The target was enterobactin synthase component D from Gammaproteobacteria.

Target sequence: MYRDFLTKLASITLPEGGLFEIERYIDQSGQAVLAQCDFDLAGCDIDLAATLEVQVPASVQLSVKKRQVEFIAGRYLANLCLTELMGTPYTVGIGAHREPIWPDGLMGAISHTHERAMALVAKREAFPFVGIDVEHWLDRETSTQIGFDIHDHNELDLLVTQGLTLEAATSLIFSAKESLFKATFPFIGRYFGFESARVVEFDRGEQTLVLMLEASLARYCLGQNLFRCQCFLQASTVTTVILNSSLDRTVITQRK

Starting nanobody, numbered sequentially along the chain: QVQLQESGGGLVQPGGSLRLSCAASGFPLFRFVMYWVRQAPEKGLEWVSTIEPLGGKTYYKDSVKGRFTVSRDNAKNTLYLQMNSLKPEDAAQYYCAAERDASGVVLKYRGQGTQVTVSS

Modelled complex:
């Protein structure tokens, strides 16, 4: 899936505990790690946290099983990324609102569905902009109902003219804009809507798109207004990844 | 400005029904995990139900499953909680909430709440 983007590391198999297909990937420079897994809620419980050495705050202990498992899986994956990057065992911090607290000099993002979790962690000096998002595909009815709250006609046309269905295009644009929000939030520090970003380029063959952030927000993002996003369409899910250096503006300009 | 405003609470007899509404402004509801929590006197916040972004898969606390239904109207940007077969134990201040993770900061918004009272 990530063949030209990331290099696969040795797989991890747990003897029990309900997480499976645990995979790790590293970028060409060795400065970013992605980890992912699948899980089945029926095979998981809170004891998974002890097995995986994940610290669970009281607010999560009092949550329903679904939220407990999603938290544990995401934090386990984040810990795997940190351990690989740092070369020694590391545990991601836990904020007052259960948010991940990355060590100084690192950037990270976590995403999950009810059956899959992903984490991406990178050294800030190499990749200040780190975002990841995984979504189940929208159905056609939902795509029609909310699509123009997410994109405009021009954005949609960039994808549909390359053979994506309405559902795939809407889901991909949504996920890409979610990854951008996560990648830029450490700099912007507040909510901004879908209209603040626009898909300006899509290449199905390269599995990439380019998002343009409005100028008033880009000024907080080291002056960067163009962001490259890797796009992965699977049978029932879409995954988007932003892993951008402060020099990606130059790389994106090379395509002109 | 992000705002959530609950309404539809009130006094109802046991076995009765109420429909709570939560109107959102400043963000589209489908972008956030939306959920209902409640707080009875001398108790902490208790999770009631969740609706996920986009596809809107729903989850319920066991004690309300089959009696309560969470839903979302994207056109009106409004979240609903239909509460049927109400019991005295359901009496509480009900809040809607929105949550999403943003790379090391969880965005959380909550309204001011609406009171549900179950008694004669």
């Amino acid at each position: 899936m990530y063949r030209d983007f990331l290099t696969k590391l040795a797989s991890i198999t747990l003897p029990e505990g309900g997480l499976f297909e645990i995979e790790r990937y590293i970028d060409q420079s060795g400065q970013a790690v992605l980890a992912q897994c699948d899980f089945d809620l029926a095979g998981c419980d809170i004891d998974l946290a002890a097995t995986l050495e994940v610290q669970v705050p009281a607010s999560v202990q009092l949550s329903v099983k679904k939220r407990q498992v999603e938290f544990i899986a995401g934090r386990y994956l984040a810990n795997l990324c940190l351990t690989e990057l740092m070369g020694t065992p590391y545990t991601v911090g836990i904020g007052a609102h259960r948010e991940p607290i990355w060590p100084d000099g690192l950037m990270g993002a976590i995403s999950h569905t009810h059956e899959r979790a992903m984490a991406l962690v990178a050294k800030r000096e190499a990749f200040p902009f780190v975002g990841i998002d995984v979504e189940h595909w929208l159905d056609r009815e939902t795509s029609t109902q909310i699509g123009f709250d997410i994109h405009d006609h021009n954005e949609l046309d960039l994808l549909v003219t390359q053979g994506l269905t309405l559902e795939a295009a809407t889901s991909l644009i949504f996920s890409a804009k979610e990854s951008l929000f996560k990648a830029t939030f450490p700099f912007i520090g507040r909510y901004f809507g879908f209209e603040s970003a626009r898909v300006v380029e899509f290449d199905r063959g390269e599995q990439t798109l380019v998002l343009m952030l409005e100028a008033s927000l880009a000024r907080y993002c080291l002056g960067q207004n163009l962001f490259r996003c890797q796009c992965f369409l699977q049978a029932s899910t879409v995954t988007t990844v932003i892993l951008n250096s402060s020099l990606d503006r130059t790389v994106i300009t090379q395509r002109k | 400005q992000v705002q959530l405003q609950e309404s539809g609470g009130g006094l109802v007899q046991p076995g009765g029904s109420l429909r709570l509404s939560c109107a959102a402004s400043g963000f589209p509801l489908f972008r956030f995990v939306m959920y209902w929590v409640r707080q009875a006197p001398e108790k902490g916040l208790e999770w009631v139900s969740t609706i996920e972004p986009l596809g809107g898969k729903t989850y319920y606390k066991d004690s309300v499953k089959g009696r309560f239904t969470v839903s979302r109207d994207n056109a009106k940007n409004t979240l609903y909680l239909q509460m049927n077969s109400l019991k005295p134990e359901d009496a509480a201040q009900y809040y809607c909430a929105a949550e999403r993770d943003a790379s090391g900061v969880v965005l959380k918004y909550r309204g001011q709440g609406t009171q549900v009272t179950v008694s004669s």

All structures and binding changes here were predicted by a model that assessed each variant's interface, and none was measured.

## Step 1: L54M

Leu54, in the binder's CDR2, rested against target Glu135, Leu138 and Phe174. Methionine here was expected to hurt binding badly. The variant could not be placed reliably, so its contacts offered no explanation, though the site may prefer leucine's shorter, branched shape.

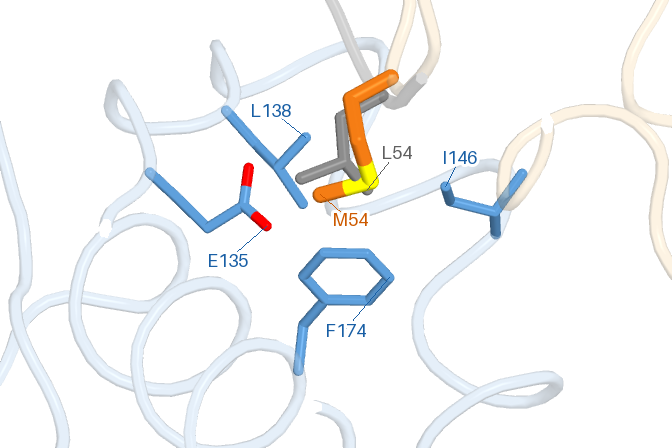
L54M beside target Glu135, Leu138 and Phe174, with the old side chain gray, the new one orange and target residues blue. Only one of the repeated predictions is pictured each time, with dashes for its possible hydrogen bonds; some don't hold up in repeat predictions, and the text doesn't count them.

## Step 2: K57R

Lys57 in CDR2 only grazed target His114. The mutation was expected to help, and the variant became the current lead. Arg57 lay against His114 and hydrogen-bonded to it, probably because its broad guanidinium group reached the ring more readily.

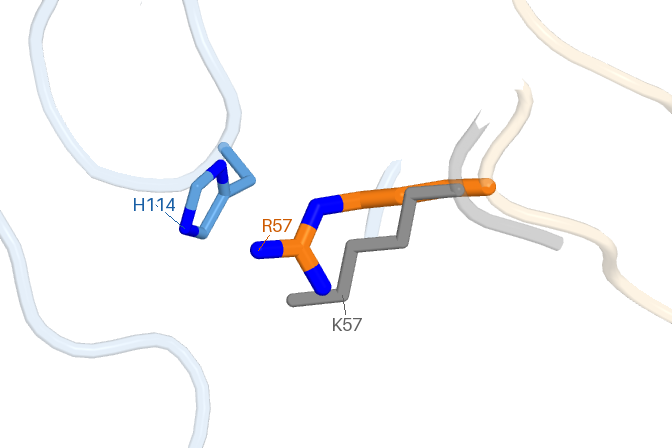
K57R beside target His114.

## Step 3: R31Y

Arg31 in CDR1 formed a salt bridge with target Glu178, hydrogen-bonded to Tyr191 and the Phe192 backbone, and touched Phe194. Tyrosine was expected to hurt greatly. It reached target Phe174 and hydrogen-bonded to Glu178, but this apparently could not replace arginine's charge pairing and its bonds to the target loop.

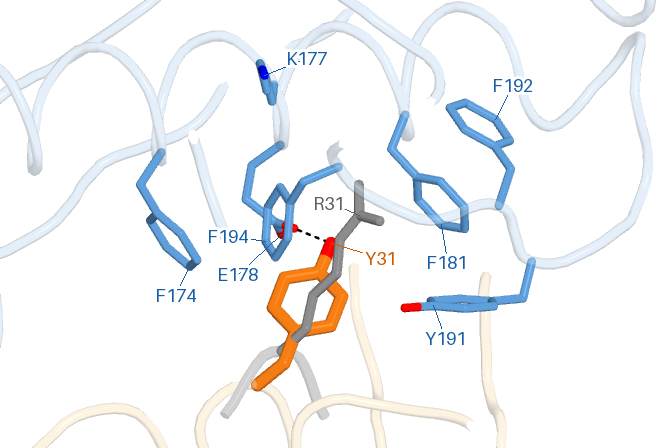
R31Y among target Phe174, Glu178, Tyr191 and Phe194.

## Step 4: F30Y

Phe30 in CDR1 sat among target Ile146, Asp149, Ile150, Phe174 and Phe194. Adding a hydroxyl was expected to hurt severely. Tyr30 kept only Ile146 and Phe194, suggesting that a polar tip on the ring fitted this largely hydrophobic pocket poorly.

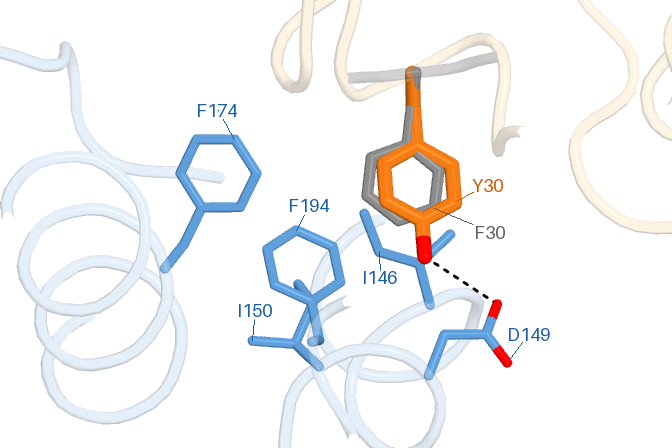
F30Y with target Ile146, Asp149, Ile150, Phe174 and Phe194.

## Step 5: G26Y, R57N and E99W

Gly26 in CDR1 brushed target Tyr191, Arg57 bonded to target His114, and the binder's Glu99 in CDR3 formed salt bridges with target Arg67 and Arg98. Together, the mutations were expected to hurt a great deal. Tyr26 gained nothing, Asn57 merely skimmed target Lys66, and Trp99 leaned on Arg98 without the salt bridges. The lost polar contacts were a plausible cause, though no single mutation could be blamed.

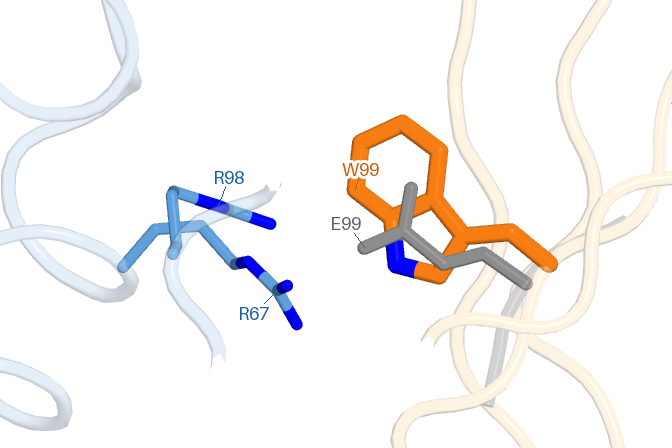
The binder's E99W beside target Arg67 and Arg98.

## Step 6: R100Y

Arg100 in CDR3 made a salt bridge with target Glu178 and touched Phe181. Tyrosine was expected to help, so it joined K57R in the current lead. Tyr100 hydrogen-bonded to Glu178 and lay against both residues, while binder Asp101 gained a salt bridge with target Arg98. A ring with a polar group probably suited this pairing of an acid and an aromatic residue.

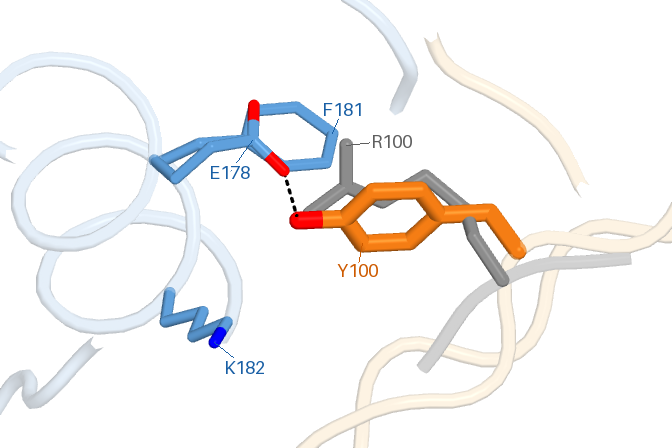
R100Y with target Glu178, Phe181 and Lys182.

## Step 7: F30Y, R31M and V33W

In CDR1, Phe30 filled its pocket, Arg31 bonded to target Glu178, Tyr191 and Phe192, and Val33 had no lasting contact. This combination was expected to hurt badly. Trp33 reached target Arg67, but Tyr30 retained only Ile146, and Met31 touched Phe174 and Phe194 without polar bonds. The losses at positions 30 and 31 echoed steps 3 and 4 and likely outweighed the new contact.

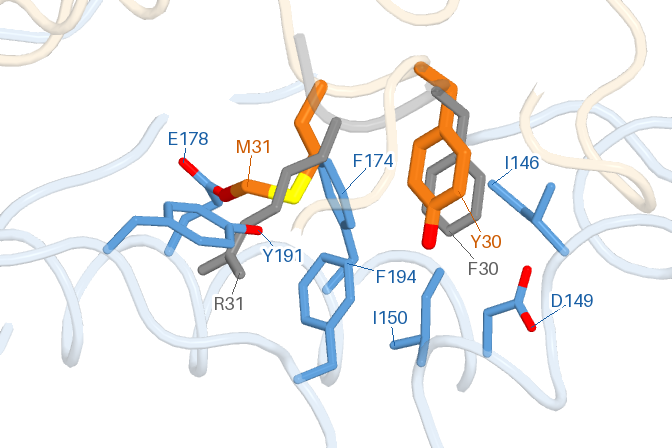
R31M and F30Y with target Ile146, Phe174, Glu178 and Phe194.

## Step 8: L54D, Y100N and V106T

Leu54 touched target Leu138 and Phe174, Tyr100 engaged target Glu178 and Phe181, and Val106 in CDR3 met target His97 and Glu99. The set was expected to hurt severely. No trustworthy binding arrangement emerged. Each mutation removed nonpolar surface, which may have mattered, but their effects could not be separated.

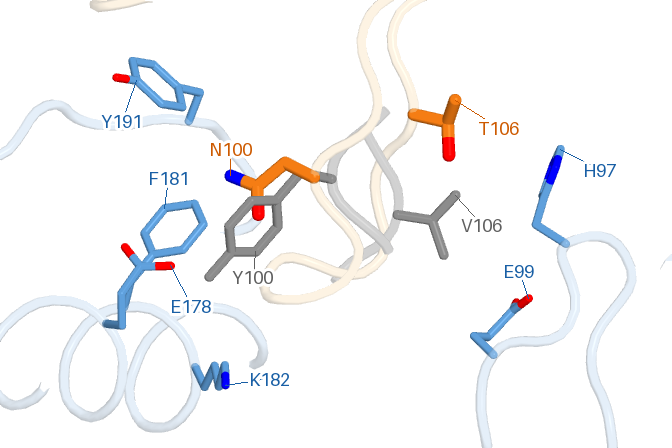
V106T and Y100N, overlaid on the earlier design's pose, near target His97, Glu99, Glu178 and Phe181.

## Step 9: P28I, F30W and F32L

Within CDR1, Pro28 touched target Phe194, Phe30 occupied its pocket, and Phe32 rested on target Tyr191. These mutations were expected to hurt. Trp30 kept the pocket contacts and hydrogen-bonded to target Asp149, which Ile28 also reached. However, Leu32 nearly lost Tyr191 and binder Arg57 left target His114, perhaps costing more than was gained.

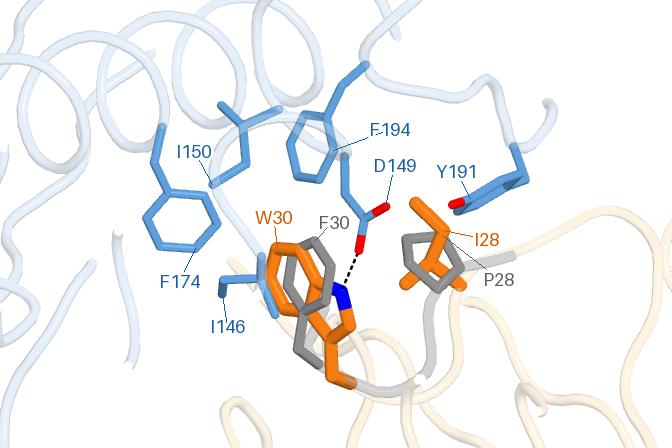
F30W and P28I with target Ile146, Asp149, Tyr191 and Phe194.

## Step 10: R31K, Y100G and S103K

Arg31 and Tyr100 both bonded to target Glu178, while Ser103 in CDR3 touched target Ala109 and Lys182 and hydrogen-bonded to the Ile110 backbone. Replacing all three was expected to hurt greatly. The variant's position on the target was too uncertain to read contacts from, although disturbing both partners of Glu178 was one possible cause.

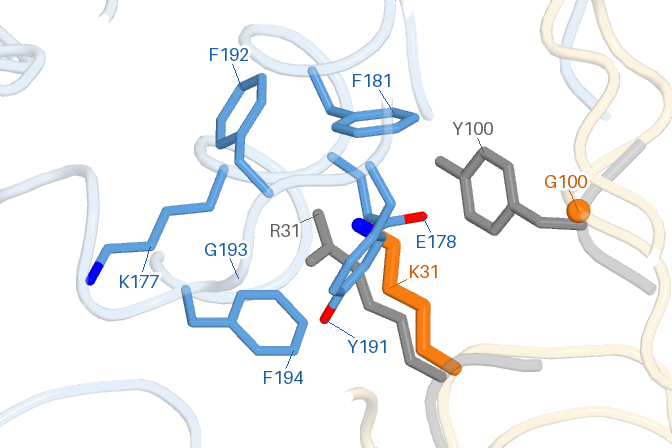
R31K and Y100G near target Glu178, Phe181, Tyr191 and Phe194.

## Step 11: L29V, G55Q and A102V

Leu29 in CDR1 and Gly55 in CDR2 had no consistent target contact, and Ala102 in CDR3 touched target Lys182. The trio was expected to help and was carried into the current lead. Val29 still made no stable contact. Gln55 hydrogen-bonded to the backbone of target Trp137 and met Leu138 and Thr142, while Val102 added target Phe181 and Phe185. Filling unused space probably outweighed the loss of Arg57's hydrogen bond and the salt bridges to target Arg98, though no mutation was tested alone.

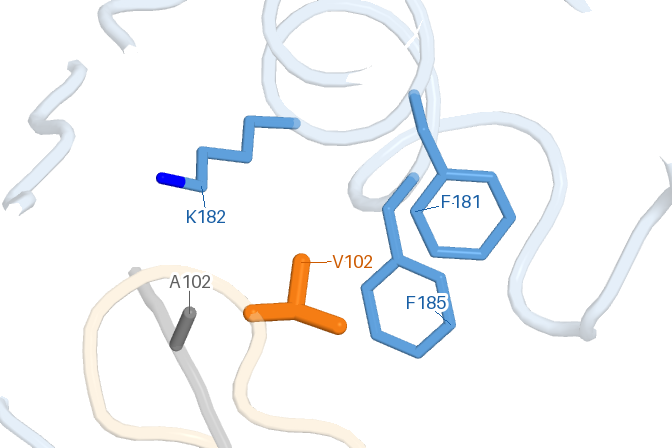
A102V with target Phe181, Lys182 and Phe185.

## Step 12: Q55E, Y100K and V102A

Gln55 and Val102 held the contacts just described, and Tyr100 touched target Glu178, Phe181 and Tyr191. Changing them was expected to hurt. Glu55 met only target His136, Lys100 formed a salt bridge with Glu178 but lost Tyr191, and Ala102 lost target Lys182. The missing backbone bond and reduced packing may have shared responsibility.

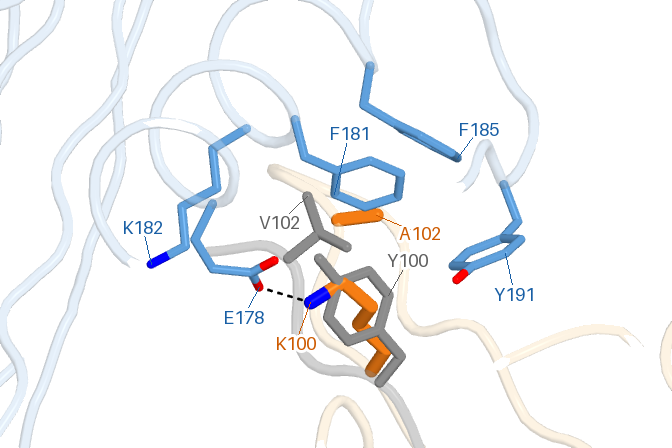
Y100K and V102A with target Glu178, Phe181, Lys182 and Phe185.

## Step 13: R31T

Arg31 still linked target Glu178 with Tyr191, Phe192 and Phe194. Threonine in its place was expected to hurt. Only the Phe194 contact survived, presumably because the short, neutral side chain could neither pair with the acid nor reach the other partners.

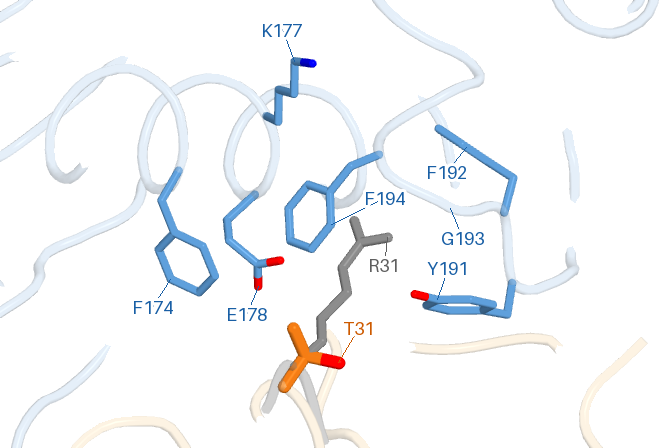
R31T among target Glu178, Tyr191, Phe192 and Phe194.

## Step 14: E52D

Glu52 in CDR2 formed a salt bridge with target Lys66. Shortening it was expected to make little difference, and the current lead stayed. Asp52 kept the bridge, suggesting that either length could deliver the charge.

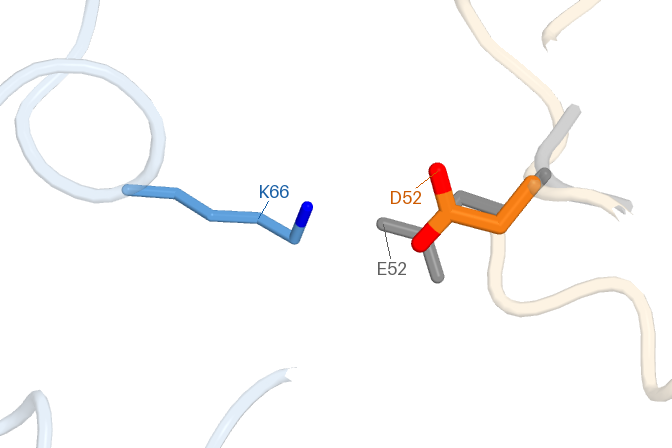
E52D beside target Lys66.

## Step 15: Y100H

Tyr100 hydrogen-bonded to target Glu178 and lay against Phe181 and Tyr191. With histidine, predicted binding was about the same, so tyrosine was retained. His100 kept the Glu178 bond and the Phe181 contact, and binder Arg57 regained its bond to target His114. Either polar ring seemed able to serve here.

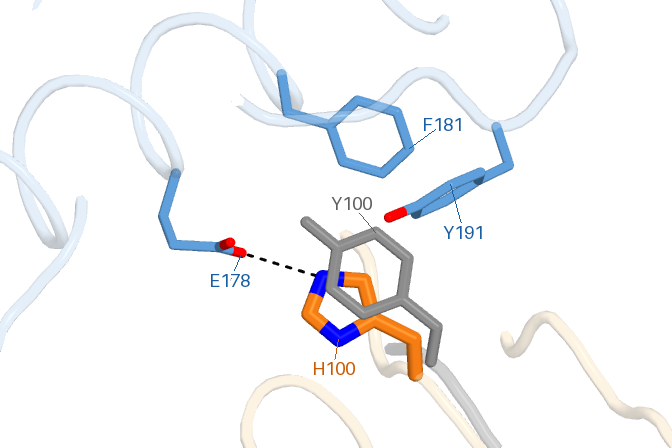
Y100H with target Glu178, Phe181 and Tyr191.

## Step 16: G26W, D101I and G104L

Gly26 grazed target Tyr191. In CDR3, Asp101 skimmed target His112, and Gly104 lightly touched target Arg75, Arg98, Glu99 and Pro100. The hydrophobic replacements were expected to hurt. Leu104 reached target Trp102, but Trp26 and Ile101 made only glancing contact. The added bulk may have disturbed the loops while burying little surface.

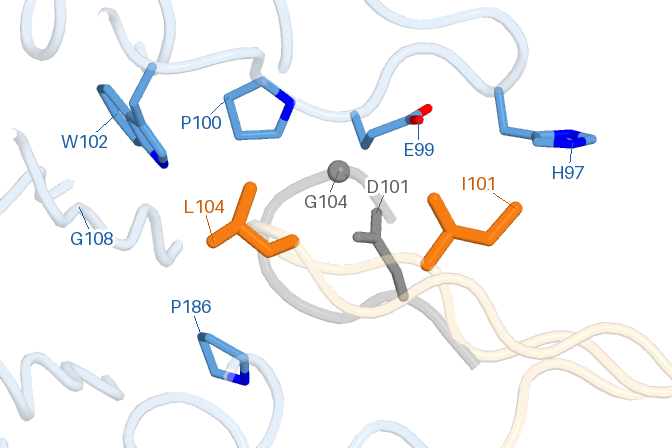
G104L and D101I, with the old binder overlaid on the new pose, near target His97, Glu99 and Trp102.

## Step 17: G104K

Gly104 sat close to target Arg75 and the strand from Arg98 to Pro100. Lysine was expected to hurt binding. It made only faint contacts, while binder Val102 lost target Phe181 and Phe185, and Tyr100 lost target Tyr191. A side chain here probably shifted CDR3, at a cost that a restored salt bridge to Arg98 did not offset.

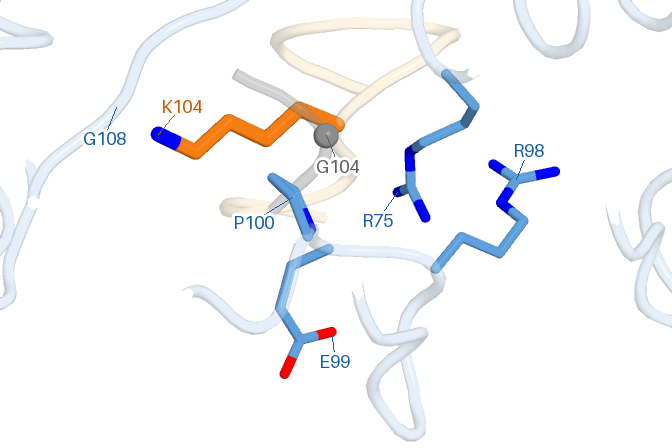
G104K near target Arg75, Arg98, Glu99, Pro100 and Gly108.

## The final design

The best design was the lead from step 11, carrying L29V, G55Q, K57R, R100Y and A102V. Together these were expected to help greatly relative to the start, and the interface was predicted with confidence.

Final sequence: QVQLQESGGGLVQPGGSLRLSCAASGFPVFRFVMYWVRQAPEKGLEWVSTIEPLQGRTYYKDSVKGRFTVSRDNAKNTLYLQMNSLKPEDAAQYYCAAEYDVSGVVLKYRGQGTQVTVSS

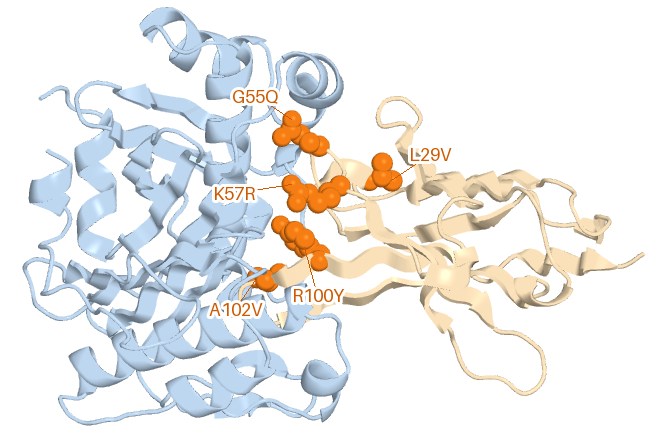
The whole final complex, with the target pale blue, the binder pale orange and side chains that differ from the start as orange spheres.

## What the predictions favored

The predictions favored two anchors in CDR1: phenylalanine at 30, in the pocket formed by target Ile146, Ile150 and Phe194, and arginine at 31, linking target Glu178 to Tyr191 and Phe192. In CDR3, they favored a hydrogen-bonding ring at 100, either tyrosine or histidine, against target Glu178 and Phe181.

In CDR2, leucine suited position 54, and either acid at 52 paired with target Lys66. Arginine outperformed lysine at 57, although its hydrogen bond did not persist in the final design. Glutamine at 55, reaching the target backbone, and valine at 102, meeting target Phe181 and Phe185, were favored as part of a group with L29V.

The clearest choices to avoid were tyrosine at 30, tyrosine or threonine at 31, methionine at 54 and lysine at 104, where glycine appeared safest. Combinations that introduced tryptophan also lowered predicted binding, even when they made new contacts.